The target was a bacterial DUF1289 domain-containing protein. Its binding site combined an extended loop near the N-terminus, a short helix with an exposed phenylalanine, and an arginine-rich patch further along the chain.

Target sequence: MASNRSGMQRIQSPCVGLCSTTVGDRVCRGCQRTDEEIRDWFALDADSRTQRMLALDTLRARVASRFLHVDDPACLEAQLVRHRIRFRADQPALSRAVELLRVGRTRMQDLSRYGLRRHASVAHLAPDALYAALNEALMQEASLRLTTAPTDPPV

Starting minibinder, 64 residues: QHYSEYEYMNARKHEFRYIFRSAKRRGLLTPEVLREFREAREEIIEEFPSLRPMFESPEFRELQ

Predicted complex (target, then binder):
Amino acid sequence: MASNRSGMQRIQSPCVGLCSTTVGDRVCRGCQRTDEEIRDWFALDADSRTQRMLALDTLRARVASRFLHVDDPACLEAQLVRHRIRFRADQPALSRAVELLRVGRTRMQDLSRYGLRRHASVAHLAPDALYAALNEALMQEASLRLTTAPTDPPV
Amino acid sequence: QHYSEYEYMNARKHEFRYIFRSAKRRGLLTPEVLREFREAREEIIEEFPSLRPMFESPEFRELQ
């Protein structure tokens, strides 16, 4: 049997405790859910929550690929384990890297120690500024779901 | 030190509490919605067993 490192594959909330929609944001800066998605989260069944979490990870990985390369996925995983940062077995490496950067942005110096490398376009940014730029891009992408969401059906 | 585990556990606790209070304030705790909250509660307890006593407190009496 494979290692049980991913024993945390139970369906989880993507919430990281930031909860900026409670103070007026339409999209959470921590988890990229809209205020409507958060409000209705526990009205979803477990399979639907799993699919929504995978969609959020896909968004995170796609956006993060513009800022970061994961040169050494095994090194990244070891750092996640060392710092007790949660990840799922089905979570893309770039999505895992977003959480690592969020948690460590004020303490990290050399990203290569985490198996990461900056894209050339952002090679000049310190980790805190790198995360800020990444998070702004995440917010822009997630906000498209607000402006492109299906129109509510007529009453 | 279980910084990340504690942080994630607290996030689940605060998220559930926030969403539940919002639904209660808005008068949306129908039997169907309560059933989904109960199922979500069981998933959270499975992930973080130490949260069971909180869910048994009077704050969540509608879920009993």

In the starting model, binder helices 1 and 2 surrounded target F42 with E15, F16, I19, F37 and A40, while binder glutamates paired with target R10, R33, R49 and R86. Each round compared a single swap in the binder with the reference, the best design up to that point. All structures and binding effects were computed, and experiments would be needed to confirm them.

In round 1, F48Y was predicted to be harmless but no improvement, so the starting design remained the reference. The phenylalanine, in a binder loop, had rested against target R86, whereas the tyrosine only grazed target Q9. Binder E46 also lost its salt bridge to target R10, which suggested that neither interaction was decisive.

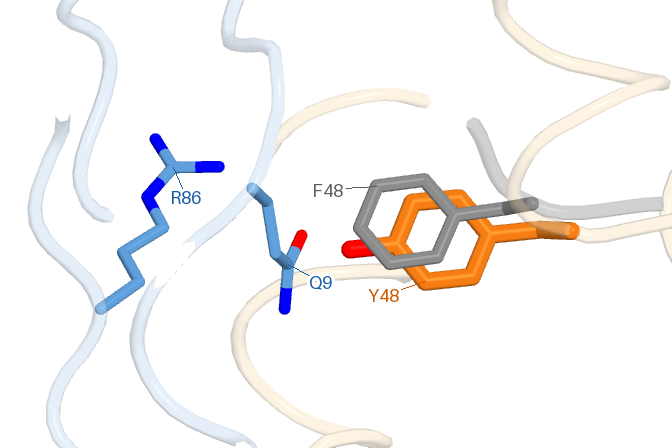
F48Y is shown with the old side chain in gray, the new one in orange, and target Q9 and R86 in blue. Dashes in these pictures mark polar contacts in a single prediction; the text counts only contacts that most of the models share.

Round 2 tested I19F, which gave a predicted loss. The isoleucine on helix 1 had fitted against target I38 and F42. The variant could not be placed reliably, so its contacts were unknown, although a rigid aromatic ring may have been too bulky so close to the target helix.

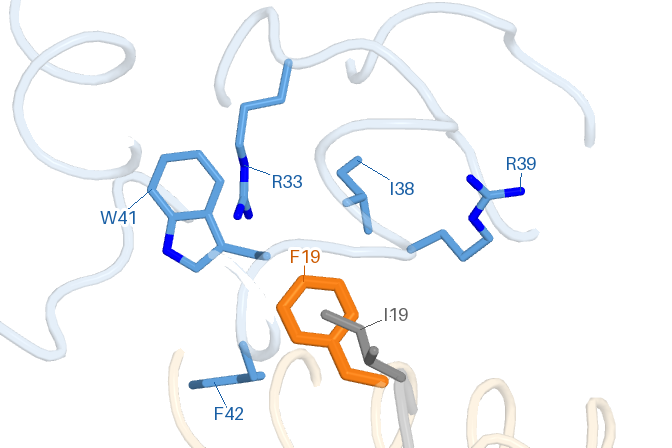
I19F is shown with target R33, I38, R39, W41 and F42.

The swap in round 3, S4W, was computed to be unfavorable. The serine, in the binder's N-terminal loop, had only brushed target H83 and R84. No dependable binding geometry emerged with tryptophan, and crowding by the much larger side chain was only a possible explanation.

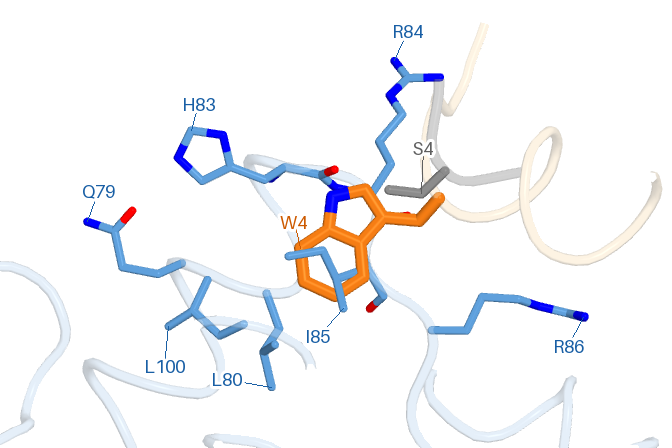
S4W is laid onto the earlier design's pose, near target H83, R84, I85 and R86.

Round 4 introduced E43M on helix 2, with no appreciable predicted change. The glutamate's salt bridge to target R49 gave way to methionine contacts with target R10 and I11, while binder A11, R12 and F48 lost their packing against target C15, S13 and R86, respectively. The new contacts may have offset these losses, and the swap was not kept.

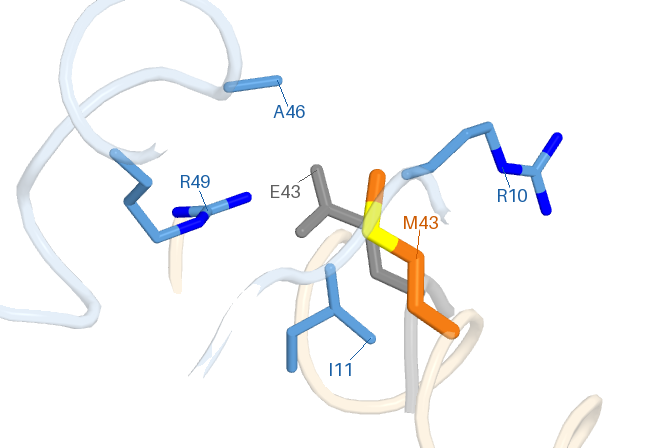
E43M is shown with target R10, I11, A46 and R49.

In round 5, Y8H produced a large predicted loss. The tyrosine on helix 1 had lain against target R86 and formed a hydrogen bond to target E99. Histidine offers a smaller ring and lacks the reach of the tyrosine hydroxyl, so it may have served neither role, but the modelled complex was too uncertain to show this.

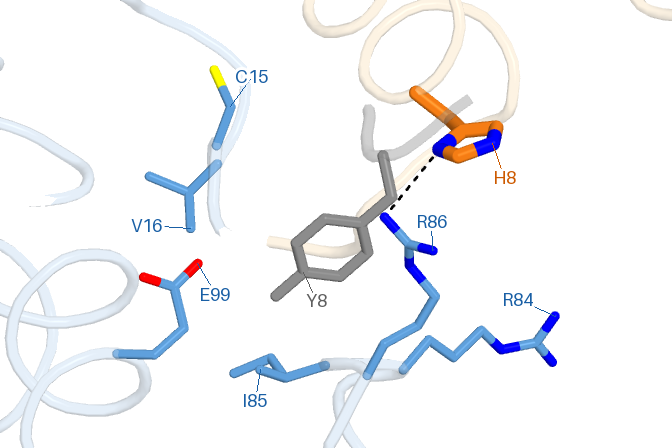
Y8H is shown with target C15, V16, R84, I85, R86 and E99.

In round 6, E36N produced a large predicted gain and became the reference. The glutamate on helix 2 had simply touched target A43. The asparagine formed a hydrogen bond to the backbone of that residue and extended its contacts to target L44 and D45. Binder F37 also gained contact with target A43, although binder A11 drew away from target C15 and V16. Helix ends expose backbone groups with spare hydrogen-bonding capacity, and a short, neutral amide probably suited this one better than a longer carboxylate, which cannot donate a hydrogen bond.

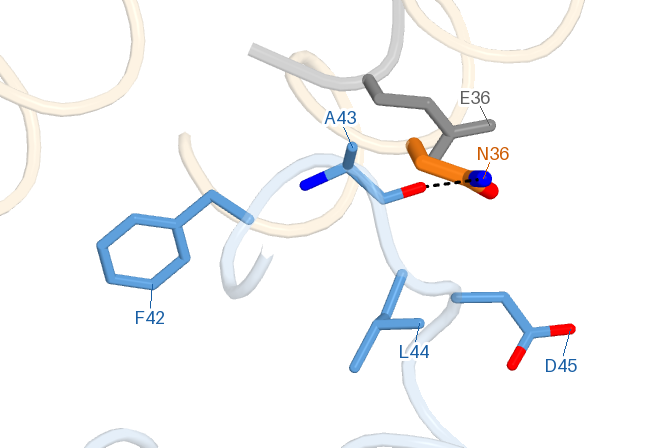
E36N is shown with target F42, A43, L44 and D45.

F37L, the swap in round 7, was predicted to be very harmful. The phenylalanine on helix 2 had covered both target F42 and A43, but leucine reached only F42. Binder R12 lost a hydrogen bond to the backbone of target S13, and a new contact between binder Y18 and target I38 did not compensate. The broad aromatic ring apparently filled this space in a way that a smaller aliphatic group could not.

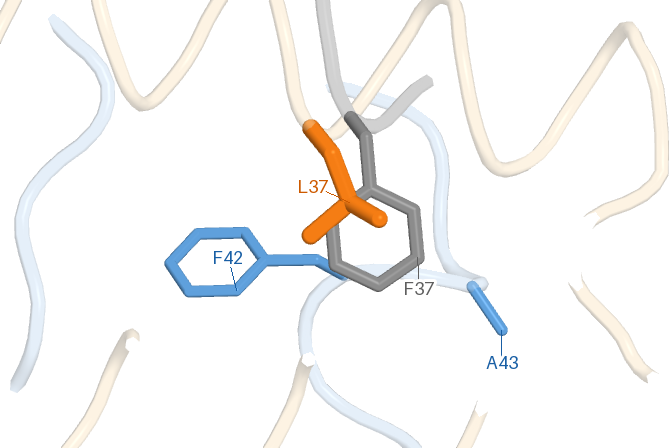
F37L is shown beside target F42 and A43.

Round 8 examined E15H, which was computed to be strongly unfavorable. From helix 1, the glutamate had formed a hydrogen bond to target S13 and a salt bridge to target R33, while touching target C15 and F42. The variant had no trustworthy placement. A shorter, largely uncharged imidazole plausibly could not reproduce this polar network.

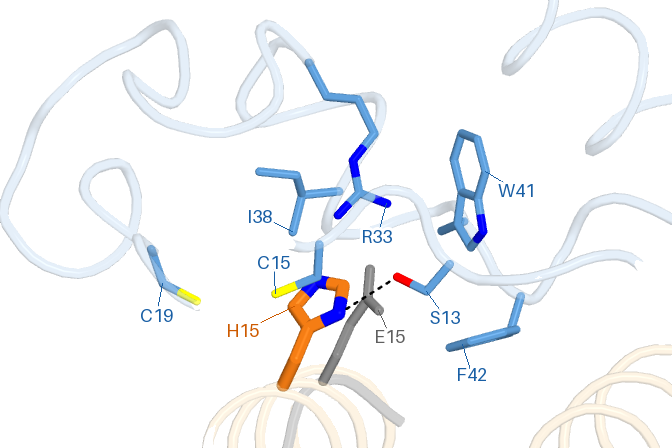
E15H is shown among target residues including S13, C15, R33 and F42.

Round 9 examined I19N, which was computed to be favorable and joined E36N in the reference. Isoleucine had offered only nonpolar contact with target I38 and F42. Asparagine stayed against F42 and formed hydrogen bonds with the target backbone at I38, R39, W41 and F42. Together with the result for phenylalanine, this suggested that a seemingly hydrophobic site was better served by a compact group able to satisfy the backbone. Elsewhere, binder R12 gained a hydrogen bond to target Q12, and binder Y18 gained contact with target R39 while leaving target T22. Binder E15 and E47 no longer lay against target C15 and R86, respectively.

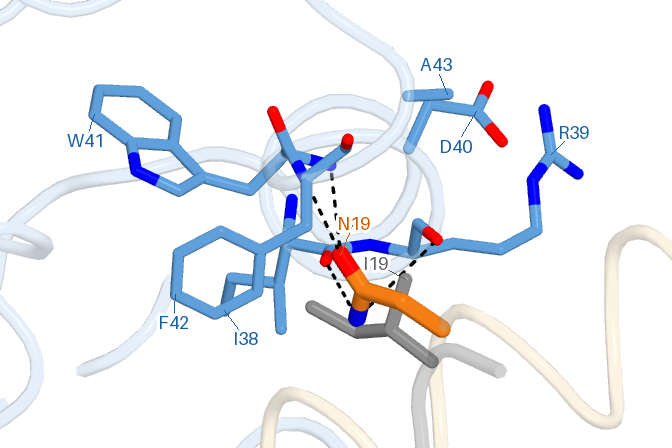
I19N is shown with the target segment from I38 to A43.

The predicted effect of H14R in round 10 was neutral, and the reference stood. The histidine on helix 1 had made no persistent contact with the target, and arginine only skimmed target G17, as might be expected at the rim of an interface. Binder F48 lost its contact with target R86 at no evident cost.

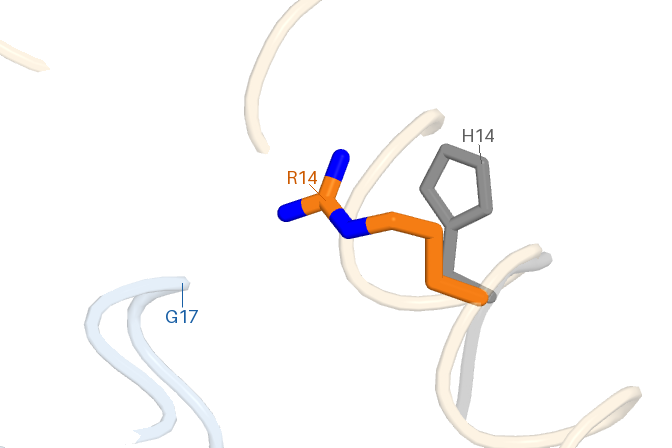
H14R is shown near target G17.

In round 11, E5D brought neither a predicted gain nor a loss and was set aside. The glutamate, early in helix 1, had made glancing contact with target R5 and R86, whereas aspartate formed a salt bridge with R86. Exposed ion pairs often contribute little because both partners must give up water, which may have applied here.

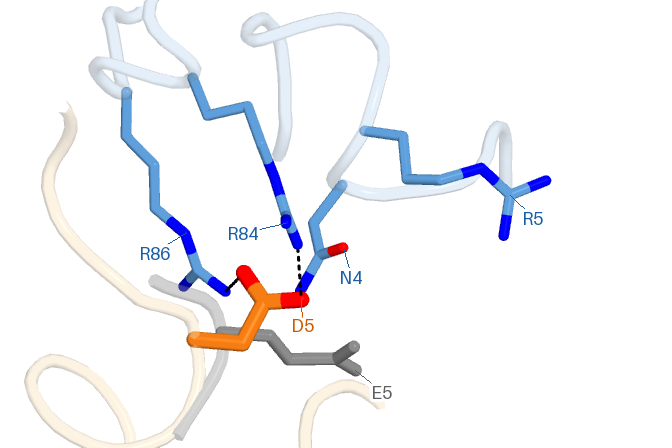
E5D is shown with target N4, R5, R84 and R86.

Round 12 tested Q1F, which was predicted to make little difference and was not retained. The glutamine at the binder's N-terminus had scarcely reached target V103. Phenylalanine settled against target H83, L100, V103, G104, R107, M108 and Y114, and its backbone formed a hydrogen bond to H83. Binder E47 also regained its packing against target R86. These extensive contacts did not explain the unchanged outcome.

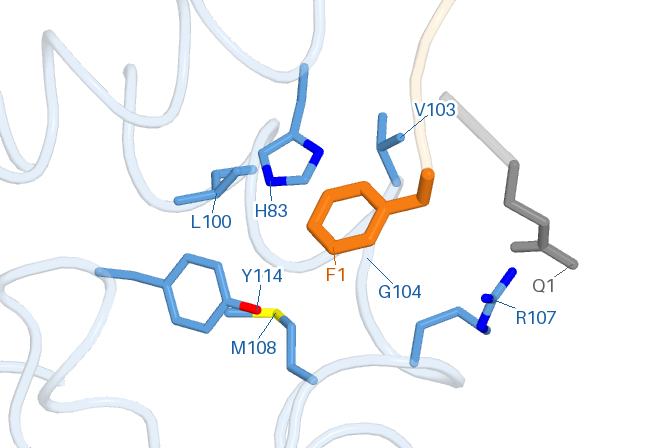
Q1F is shown with the old binder laid onto the new pose, among target H83, L100, V103, G104, R107, M108 and Y114.

N36M, in round 13, led to a large predicted loss. The asparagine had bonded to the backbone of target A43 and nestled against target L44 and D45. Methionine cannot donate such a hydrogen bond, a likely reason for the loss, although the variant's position on the target remained unresolved.

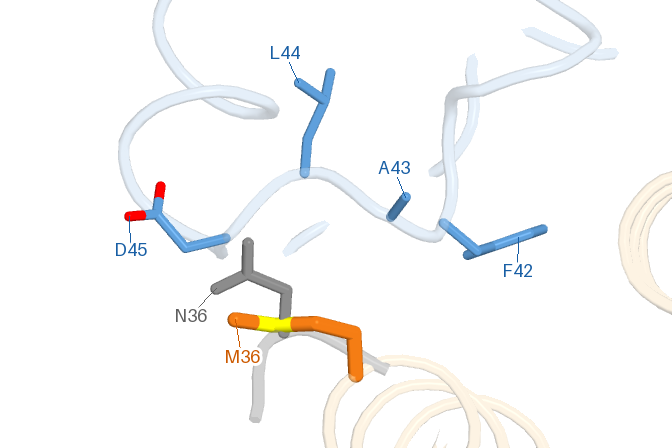
N36M is shown with target F42, A43, L44 and D45.

In round 14, E43D was computed to be neutral, leaving the reference unchanged. The shorter aspartate kept the hydrogen bond from its own backbone to target Q12 and leaned against that residue, but gave up the salt bridge to target R49. Binder R12 lost its bond to the backbone of target S13, and binder F48 parted from target R86. As with methionine at this position, the salt bridge appeared dispensable.

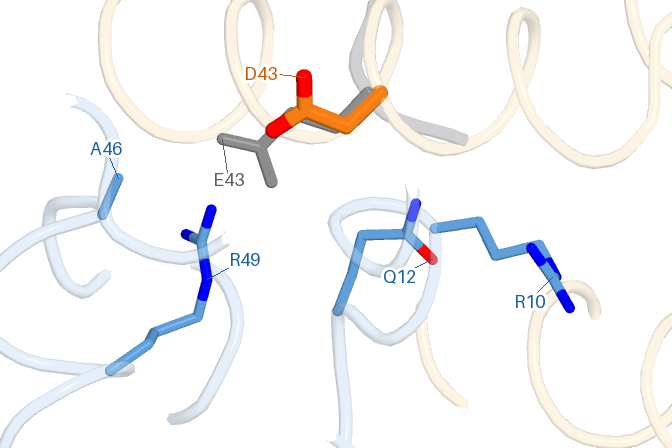
E43D is shown with target R10, Q12, A46 and R49.

Round 15 introduced N36K, which was predicted to be very harmful. Lysine still touched target A43 but lost the backbone hydrogen bond and the contacts with target L44 and D45. Binder R12 lost its bonds to target Q12 and S13, and binder V33 left target A43. New contacts from binder A11 to target C15 and from binder Y18 to target T22 did not make up the difference. Since glutamate and methionine had also fared poorly here, the sign of the charge probably mattered less than having a short amide.

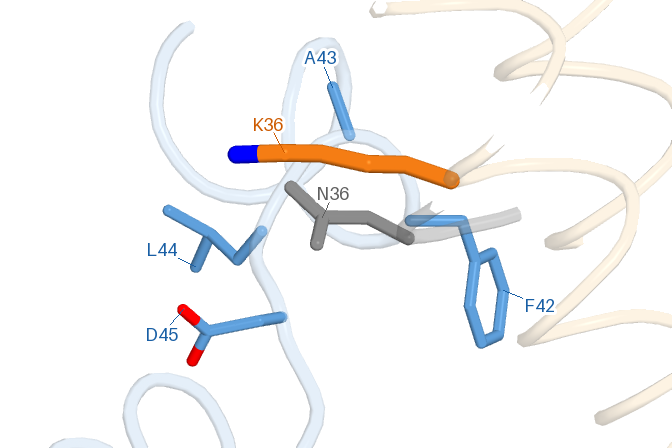
N36K is shown beside target F42, A43, L44 and D45.

Y3F, in round 16, was predicted to be harmless, though without a benefit to carry forward. The tyrosine in the binder's N-terminal loop had contacted target V16 and V103 and formed hydrogen bonds with target R102 and the V16 backbone. Phenylalanine lost those bonds and lay against target V16 and G17, suggesting that the ring sufficed without its hydroxyl.

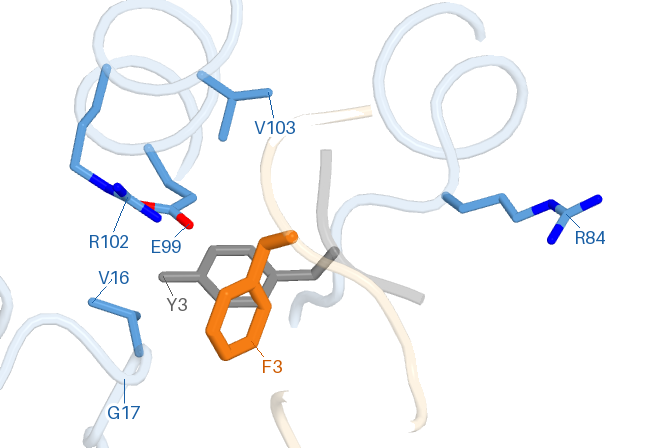
Y3F is shown with target V16, G17, R84, E99, R102 and V103.

In round 17, N36W gave a predicted loss. Tryptophan preserved the contacts with target A43, L44 and D45 but not the backbone hydrogen bond, and binder R12 lost its bond to target Q12. The retained packing may explain why the penalty was milder than with methionine or lysine, although packing alone apparently could not replace the amide.

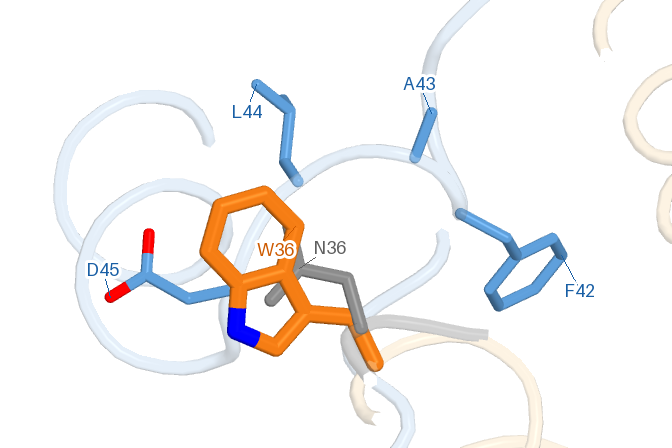
N36W is shown with the target segment from F42 to D45.

Round 18 tested E15Q, which was computed to be neutral and was not adopted. Glutamine kept the hydrogen bond to target S13 and the contact with target F42, without the salt bridge to target R33. Binder E39 gained contact with target A46 and a hydrogen bond to its backbone, while binder R12 lost its bonds to target Q12 and S13 and binder V33 left target A43. Set against the histidine result, this suggested that length and hydrogen-bond geometry mattered more here than charge.

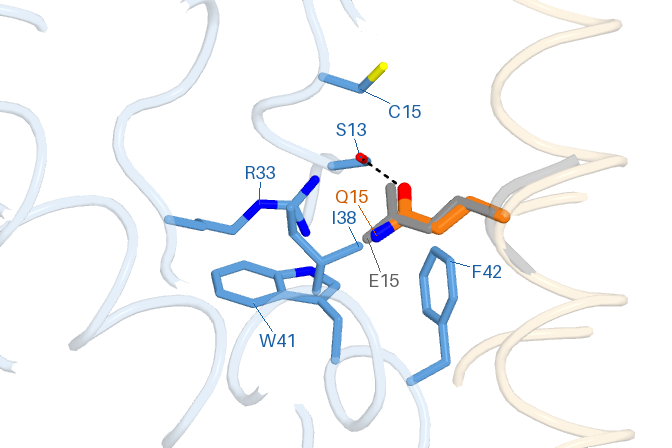
E15Q is shown with target S13, C15, R33, I38, W41 and F42.

The best design of the series carried I19N/E36N and showed a large predicted gain over the start, with a confidently modelled interface.

Final sequence: QHYSEYEYMNARKHEFRYNFRSAKRRGLLTPEVLRNFREAREEIIEEFPSLRPMFESPEFRELQ

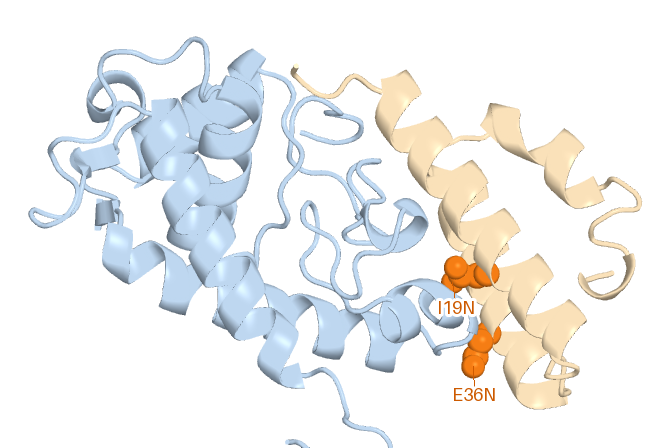
The whole final complex is shown with the target in pale blue, the binder in pale orange, and the I19N/E36N side chains as orange spheres.

Overall, the predictions favored a binder that enclosed target F42 with nonpolar side chains while hydrogen bonding to the backbone around it. Binder F16, F37, A40 and I44 supplied the enclosure, and position 37 preferred phenylalanine to leucine. Asparagines at binder positions 19 and 36 supplied the backbone bonds. Position 15 was served equally by glutamate or glutamine reaching target S13, and position 8 favored tyrosine against target R86.

The swaps to avoid were bulky aromatics at binder positions 4 and 19, histidine at 8 or 15, leucine at 37, and long or large side chains at 36. The changes tried at binder positions 1, 3, 5, 14, 43 and 48 had little predicted effect, even when they added or removed salt bridges. Despite the many arginines at this site, the predictions favored compact amides aimed at the target's backbone over additional charge pairing.